A nanobody against a phytanoyl-CoA dioxygenase family protein

The starting design was a nanobody that sat across a helix and neighbouring loops of its target, a phytanoyl-CoA dioxygenase family protein from a Gammaproteobacteria bacterium. All structures and binding effects described here were computed, and none was measured.

Target sequence: MDATTPSIEAAVERIGTEGFAVIPNLVDEDRLARLSEDSDALLHPIDQPGLNGTRATGRMFKGLFRSSRAFDDIIVHPTILAVVRGVLVGPKQTESGYSSHYGNAFRDIQLSTTMIKDVQPGEDIRALHQDDGYFPIPRPRQPLAVNTLLAIDPFTVANGATRLVPRSHHWSKKLEPDHDFVTVEMDAGSILIFNGAVWHGRGPNTTADRCRRALNIFYSCSWLRPLDGHYCGLPEADVDRLPAPLKALL

Starting nanobody: QVQLQESGGGLVQAGGSLRLSCAASGSTIDDYTMGWYRQAPGKLRELVAAISRYGLTVYADSVKGRFTISRDNAKNTVYLQMNSLKAEDTAVYYCNAHRTRDGYRTDYWGQGTQVTVSS

Predicted structure:
């Protein structure tokens, strides 16, 4: 770990205080090249419906986990999982009696949804929003979810890097779409990790010909309903064949 | 730069099989993701199958288990083996070669080959 890469503890603390952290160069050049190639196989040249159908918010490939095993190592990356657990769970506690009968199944993290996102040249902004807005629990509330964006292409102001409002995960007020923001630029292979309550969006891609691709992995507290449904849409027989680290997230 | 020519389309009865070929010229396909797309009348062009340079394959849900994509880089050719064909597979099938380098996306398309599945 170089001098500019935060420790897991520092990243958790930063997400707690500012709402987000960047871990530079999470994946090396060889893995990044493979990630880029595998993403291209999924991001076909014809627009696919986004979260809300065909939209100007860019191309995406939803349901990534049920469709491909090529990204599993990143989904269970030890650094990512340690940071996500630090934010959502903290130090694991075990009580005797009834709780030990079921273990900590409801006191852990889970995979919620996975996709590849591609911000195409000329795409307009994505307005500020909160990823944990699906959960009908009044604010203020504990962290419920953590989102991650692994840069397949560099994130820059010009190509639609993430915009976010630091510290907004502490707020209970109504979201203000026109609020001031910072832009999170990072090199390809870096990962942005942020609390699901952070107000965030992205800038426009003002380039003539540059895509901005990202691997998007969304985690939540294991006692919540995952967005992609039970087992993230994978049949039980396929789940039984998965390695233990992946099963632990389902 | 890369020119793609599909072949192997035609009329086939439901339950039958066809093998499509896409021969590339002008450049090698070694560095490209190769794919098959289809467009039925009145519908948008949709992904059928794609294969990365490393052999990662992806299939549309509607064709999984019935279709197999493969590539032969030595012959500069990509194939689509289509088994257990159904009427809803009727479409023009297009070959595509694409890659993204430094955020630049390059796409090449073939002219298409008609596949018609009769009952």
């Amino acid at each position: 770990m170089d001098a500019t890469t935060p420790s897991i503890e520092a990243a958790v603390e930063r997400i707690g205080t500012e709402g987000f952290a960047v871990i530079p160069n999470l994946v090396d050049e060889d893995r990044l090249a493979r990630l880029s190639e595998d993403s291209d196989a999924l991001l076909h040249p014809i627009d696919q419906p986004g979260l809300n159908g065909t939209r100007a918010t860019g191309r995406m490939f939803k349901g990534l986990f049920r469709s491909s095993r090529a990204f599993d190592d990143i989904i269970v990356h030890p650094t990512i999982l340690a940071v996500v657990r630090g934010v959502l769970v903290g130090p694991k506690q075990t009580e005797s009696g009834y709780s030990s009968h079921y273990g900590n199944a409801f006191r852990d993290i889970q995979l919620s949804t996975t996709m590849i996102k591609d911000v195409q040249p000329g795409e307009d902004i994505r307005a500020l929003h909160q990823d944990d807005g699906y959960f009908p629990i009044p604010r203020p509330r504990q962290p419920l979810a953590v989102n991650t964006l692994l840069a397949i292409d560099p994130f820059t102001v010009a190509n639609g890097a993430t915009r976010l409002v630091p510290r907004s995960h502490h707020w209970s007020k109504k979201l203000e779409p026109d609020h001031d923001f910072v832009t999170v630029e990072m090199d390809a292979g870096s990962i942005l990790i942020f609390n699901g309550a952070v107000w965030h969006g992205r800038g426009p891609n003002t380039t003539a010909d540059r895509c901005r691709r990202a691997l998007n992995i969304f985690y939540s507290c294991s006692w919540l309903r995952p967005l992609d449904g039970h087992y993230c849409g994978l049949p039980e027989a396929d789940v039984d064949r998965l390695p233990a680290p992946l099963k632990a997230l389902l | 730069q890369v020119q793609l020519q599909e072949s192997g389309g035609g009329l086939v009865q439901a339950g039958g099989s066809l093998r499509l070929s896409c021969a590339a010229s002008g450049s090698t396909i070694d560095d490209y993701t190769m794919g098959w797309y289809r467009q039925a009348p009145g519908k948008l062009r949709e992904l059928v199958a794609a294969i990365s340079r490393y052999g990662l394959t992806v299939y549309a849900d509607s064709v999984k288990g019935r279709f197999t994509i493969s590539r032969d880089n030595a012959k500069n050719t990509v194939y689509l083996q289509m088994n257990s064909l159904k009427a809803e597979d009727t479409a023009v099938y297009y070959c595509n070669a694409h890659r993204t380098r430094d955020g630049y996306r390059t796409d090449y398309w073939g002219q298409g080959t008609q596949v018609t599945v009769s009952s």

Residues are numbered sequentially along each chain, not by an antibody scheme. The binder's CDR1 and CDR2 lay against the target helix between Arg34 and Leu42. Its framework residues Tyr37, Arg45, Leu47 and Trp109 cradled the target loop that followed, at His44, Pro45 and Ile46. CDR3 formed hydrogen bonds with target Asp40 and reached a second loop bearing Asp209, Arg210 and Cys211. Each round mutated the incumbent, the best design so far, and was compared with it.

Round 1 tested His98Gln + Arg105Val in CDR3. His98 had hydrogen-bonded to the backbone of target Asp40 and rested on Pro45, while Arg105 lay near the like charge of target Arg59. The variant ranked lower and was dropped. It could not be placed on the target with confidence, so its contacts were unknown. Losing the histidine may have outweighed any relief of repulsion, but this round could not separate the two mutations.

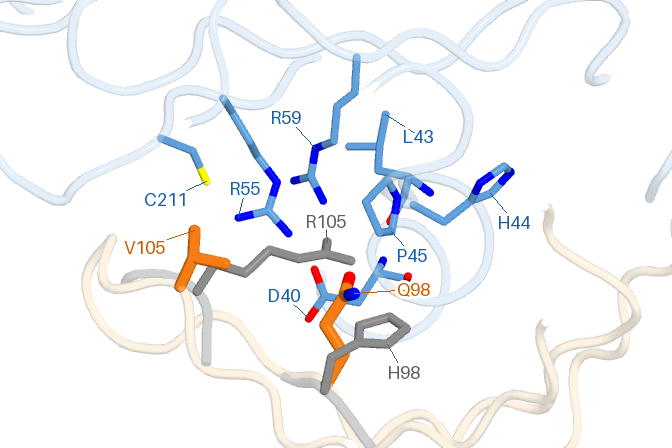
His98Gln + Arg105Val, with old side chains in gray, new ones in orange and target residues, including Asp40, Pro45 and Arg59, in blue. Here and below, any dashes link polar atoms that lie close in one sampled model; the text goes by what most predictions agree on, which may be fewer bonds.

Round 2 brought Arg53Lys + Thr57Ile to CDR2. Arg53 had leaned on target Glu37, and Thr57 had no consistent partner on the target. The pair was predicted to strengthen binding and was carried forward. Lys53 still met Glu37, keeping a positive charge beside the acid, and Ile57 engaged the target no more than threonine had. The contacts did not explain the gain, and neither mutation could be credited alone.

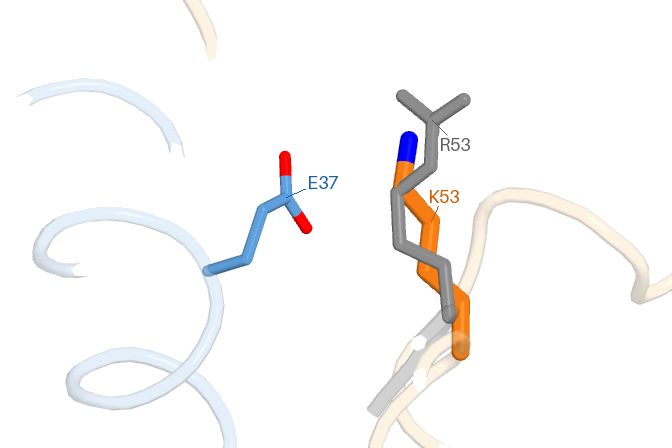
Arg53Lys beside target Glu37.

In round 3, His98Asn replaced the histidine that lay against target Asp40 and bonded to its backbone. This made a poorer predicted binder, and His98 stayed. No reliable pose emerged. Asparagine, like the glutamine tried earlier, can form hydrogen bonds, so polarity alone seemed insufficient here. The shape and bonding geometry of the imidazole ring probably mattered.

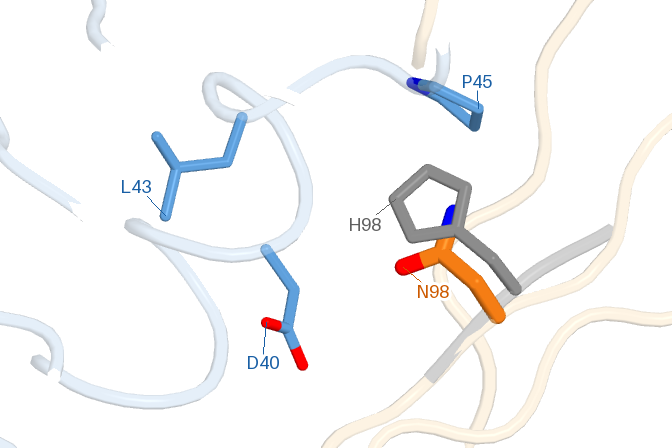
His98Asn with target Asp40, Leu43 and Pro45.

Round 4 made the CDR3 mutation Asp102Asn, at a residue whose backbone hydrogen-bonded to target Arg210. The change was predicted to be tolerated, ranking about level with the incumbent, which was retained. Asn102 only grazed Arg210. Since removing the negative charge made little difference, the carboxylate apparently contributed little despite the arginine nearby.

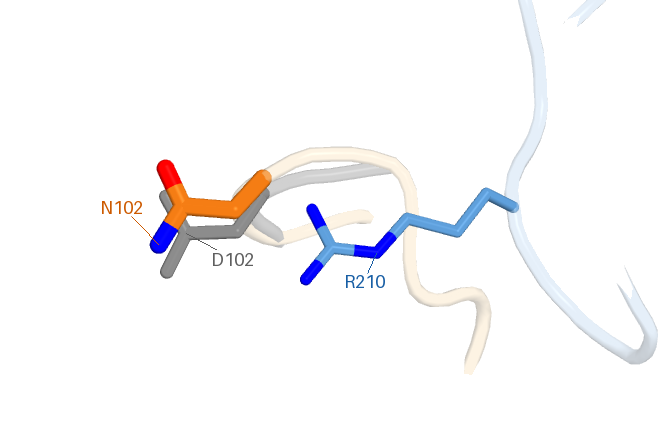
Asp102Asn beside target Arg210.

Round 5 tested Gly103Arg, where the glycine had shared a main-chain hydrogen bond with target Cys211. The variant ranked far lower and was discarded. Its position on the target was uncertain. Glycine allows a close approach between backbones and adopts conformations that other residues resist, and a long side chain may have spoiled either property.

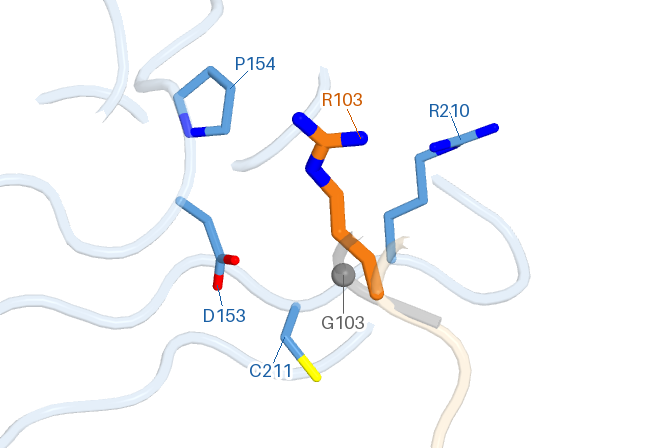
Gly103Arg among target Asp153, Pro154, Arg210 and Cys211.

The mutation in round 6 was Tyr104Arg, at a CDR3 tyrosine that rested against target Asp209 in the incumbent. The result was superior by the score and became the new incumbent. Arg104 lay along target Asp209 and Arg210 and formed a salt bridge with the aspartate. That pairing plausibly outweighed both the like charge of Arg210 and the loss of packing between binder Asp107 and target Pro45.

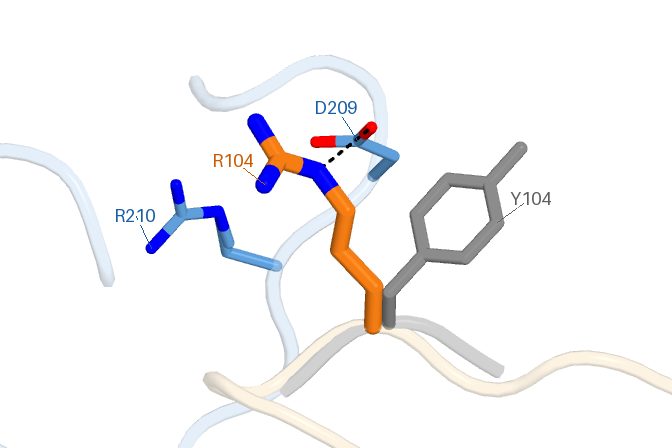
Tyr104Arg with target Asp209 and Arg210.

Round 7 combined Ala50Arg + Gly103Tyr. Ala50, in CDR2, had made only glancing contact with target Ala41, and Gly103 held its backbone bond to target Cys211. The combination was predicted to be severely damaging and was not kept. No dependable pose was found. Both mutations put bulk where there had been almost none. The result agreed with a need for glycine at 103, although Arg50 could also have been responsible.

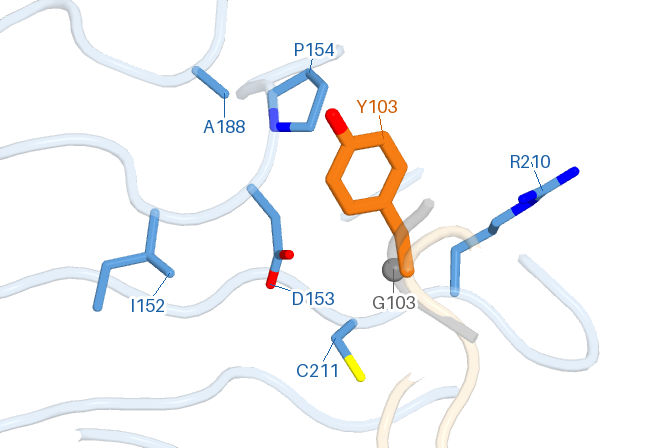
Gly103Tyr near target Asp153, Pro154, Arg210 and Cys211.

Round 8 tested Lys53Phe + Thr100Ser. Lys53 had touched target Glu37, while Thr100 in CDR3 bonded to target Asp40 through both backbone and side chain and pressed against Arg213. The variant was a far poorer predicted binder, so the incumbent stood. Its binding mode remained unresolved. Phenylalanine removed a positive charge beside an acid, and serine kept the hydroxyl but lacked the methyl group that may have oriented it. Either loss could have been costly.

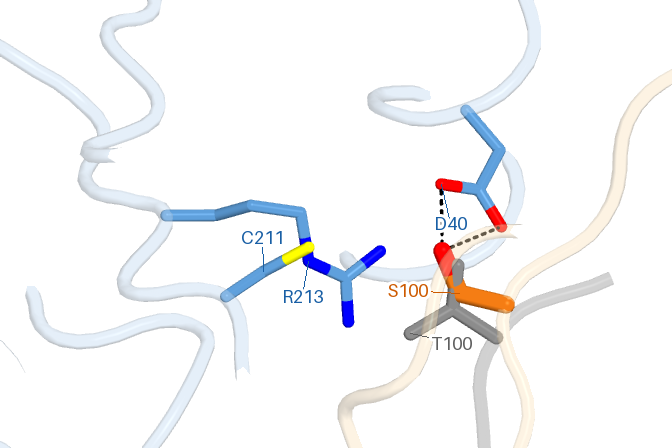
Thr100Ser with target Asp40, Cys211 and Arg213.

In round 9, Val58Asn altered a CDR2 residue that had nestled against target Leu42. The mutation was predicted to be advantageous and was adopted. Asn58 kept the Leu42 contact and added a hydrogen bond to the backbone of target Ala41, against which binder Ala50 now also settled. The small amide probably suited the end of the helix, where backbone groups often lack partners and valine could offer none.

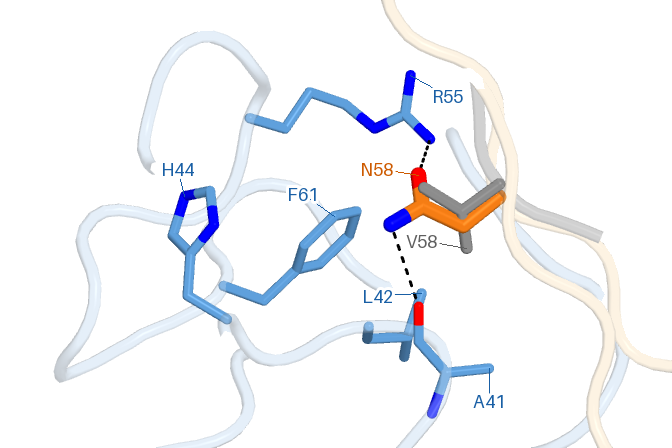
Val58Asn near target Ala41, Leu42 and His44.

Round 10 paired Leu56Arg + Arg99Lys. Leu56, in CDR2, had fitted against target Asp38, Leu42 and Phe71, whereas Arg99 in CDR3 merely brushed target Asp40. The variant was markedly inferior by the score and was set aside. Arg56 formed a salt bridge with Asp38 and touched target Ala70, but left Leu42 and Phe71. Lys99 remained peripheral. Elsewhere, the hydrogen bonds from binder Ser52 to target Asp38 and from binder Asn58 to target Ala41 disappeared, as did the salt bridge from binder Arg101 to target Glu37. The new ion pair seemed a poor exchange for hydrophobic packing and this polar network, though a share for Lys99 could not be excluded.

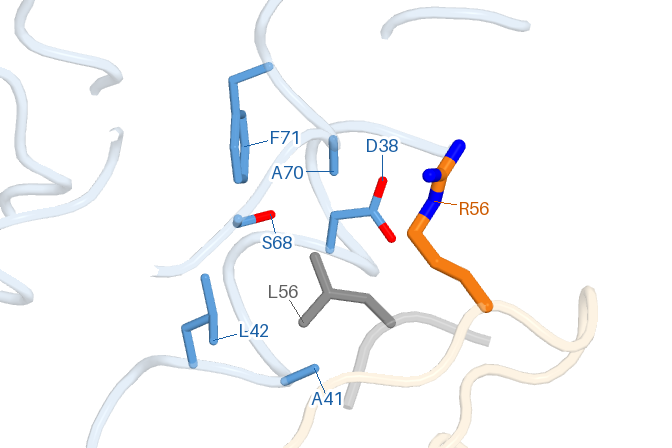
Leu56Arg among target Asp38, Leu42, Ala70 and Phe71.

Round 11 introduced Asp102Tyr + Arg104Asn. Asp102 had its backbone bond to target Arg210, and Arg104 lay beside that arginine while pairing with target Asp209. The mutations were predicted to weaken binding greatly, and neither was retained. Tyr102 scarcely reached Arg210, and Asn104 only skimmed Asp209 and Arg210. A short, neutral residue at 104 could not supply the salt bridge, a likely cause, although the bulky tyrosine may also have disturbed the loop.

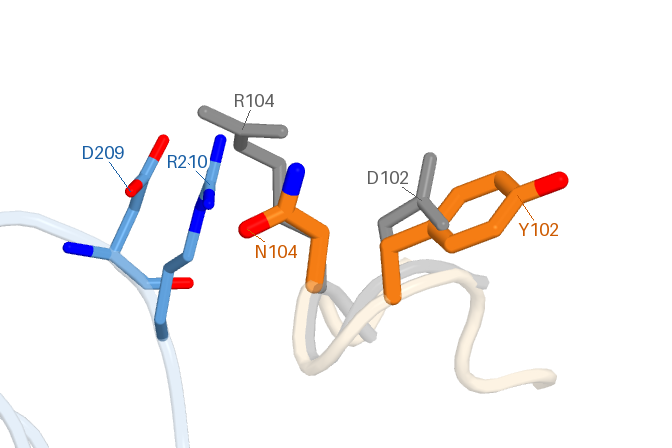
Asp102Tyr + Arg104Asn with target Asp209 and Arg210.

Round 12 tested Arg105Leu. In the incumbent, Arg105 hydrogen-bonded to the backbone of target Leu43 and His44 and lay over Pro45. The variant ranked higher and took over as incumbent. Leu105 gave up those bonds but stayed on Pro45. Binder Thr33 now met target Asp40, binder His98 regained Pro45, and binder Asn58 bonded to target His44. A compact hydrophobic side chain may have covered the proline ring at a lower desolvation cost while letting its neighbours settle. Valine had been tried here only alongside His98Gln, so round 1 did not contradict this reading.

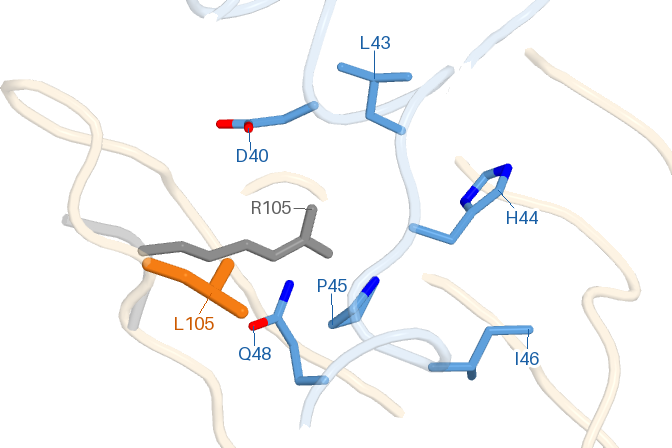
Arg105Leu beside target Leu43, His44, Pro45 and Ile46.

Round 13 made Arg99Leu + Asp107Asn in CDR3, at residues in faint contact with target Asp40 and Pro45, respectively. This gave a poorer predicted binder, and the incumbent remained. Leu99 was as marginal as the arginine, while Asn107 rested on Pro45 and hydrogen-bonded to target Asp47. These added contacts left the decline unexplained.

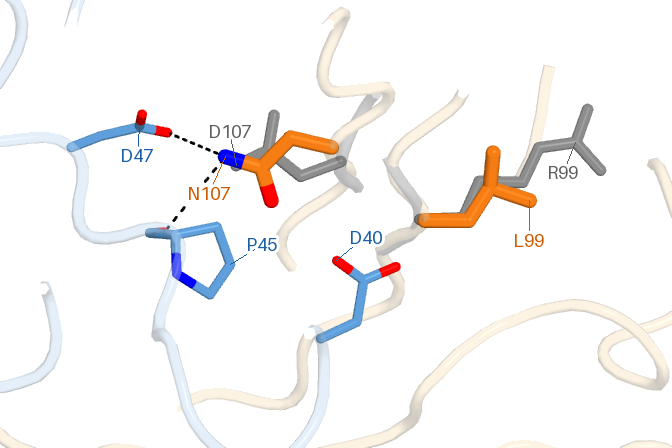
Arg99Leu + Asp107Asn with target Asp40, Pro45 and Asp47.

In round 14, Asp102Glu lengthened the acidic residue whose backbone bonded to target Arg210. The ranking was essentially unchanged, and aspartate was kept. Glu102 preserved the backbone bond and added a salt bridge with Arg210. Together with the asparagine result, this suggested that charge at 102 mattered little, perhaps because water competed for the ion pair.

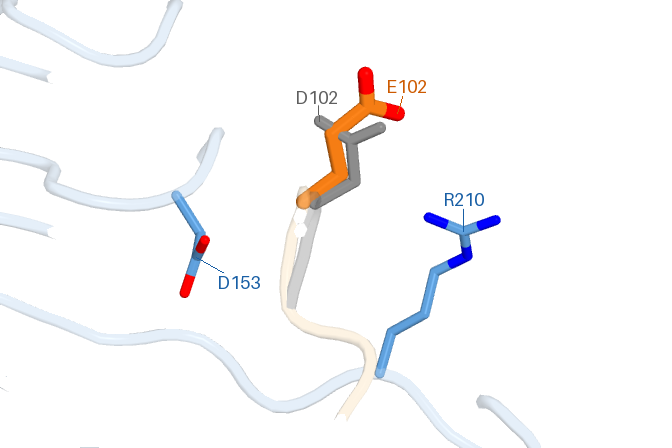
Asp102Glu with target Asp153 and Arg210.

The best design overall came from round 12 and carried Arg53Lys + Thr57Ile + Val58Asn + Tyr104Arg + Arg105Leu. It was a far better predicted binder than the start, with a confidently modelled interface.

Final nanobody: QVQLQESGGGLVQAGGSLRLSCAASGSTIDDYTMGWYRQAPGKLRELVAAISKYGLINYADSVKGRFTISRDNAKNTVYLQMNSLKAEDTAVYYCNAHRTRDGRLTDYWGQGTQVTVSS

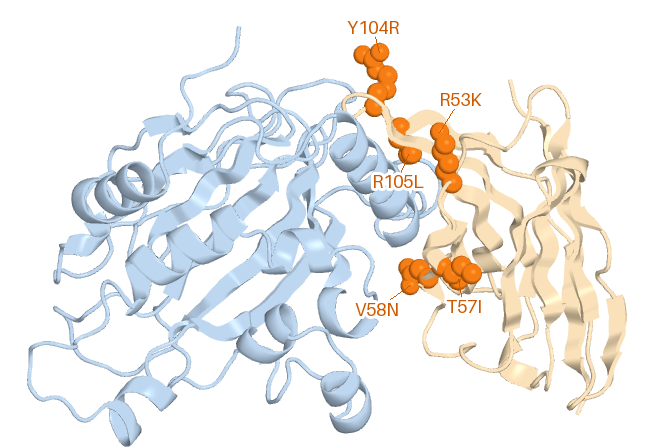
The whole final complex, with the target in pale blue, the binder in pale orange and side chains that differ from the start as orange spheres.

Along the target helix, the predictions favored a binder with leucine at 56 against target Leu42 and Phe71, and a small amide at 58 to bond with the target's Ala41 backbone and His44. Lysine at 53, beside target Glu37, and isoleucine at 57 were favored as a pair. In CDR3, they favored histidine at 98 and probably threonine at 100 to hold target Asp40, glycine at 103 against target Cys211, a long cation at 104 to reach target Asp209, and leucine at 105 over target Pro45. The binder's framework contacts with target His44 to Ile46 persisted but were never probed by mutation, and position 102 accepted either acid or asparagine.

The predictions argued against bulk at 103 and amides at 98 and, less certainly because the mutations came in pairs, against arginine at 56 or a short neutral residue at 104. They did not reward every added salt bridge or hydrogen bond. The new polar contacts they favored, at 58 and 104, came from side chains that also preserved the packing already there.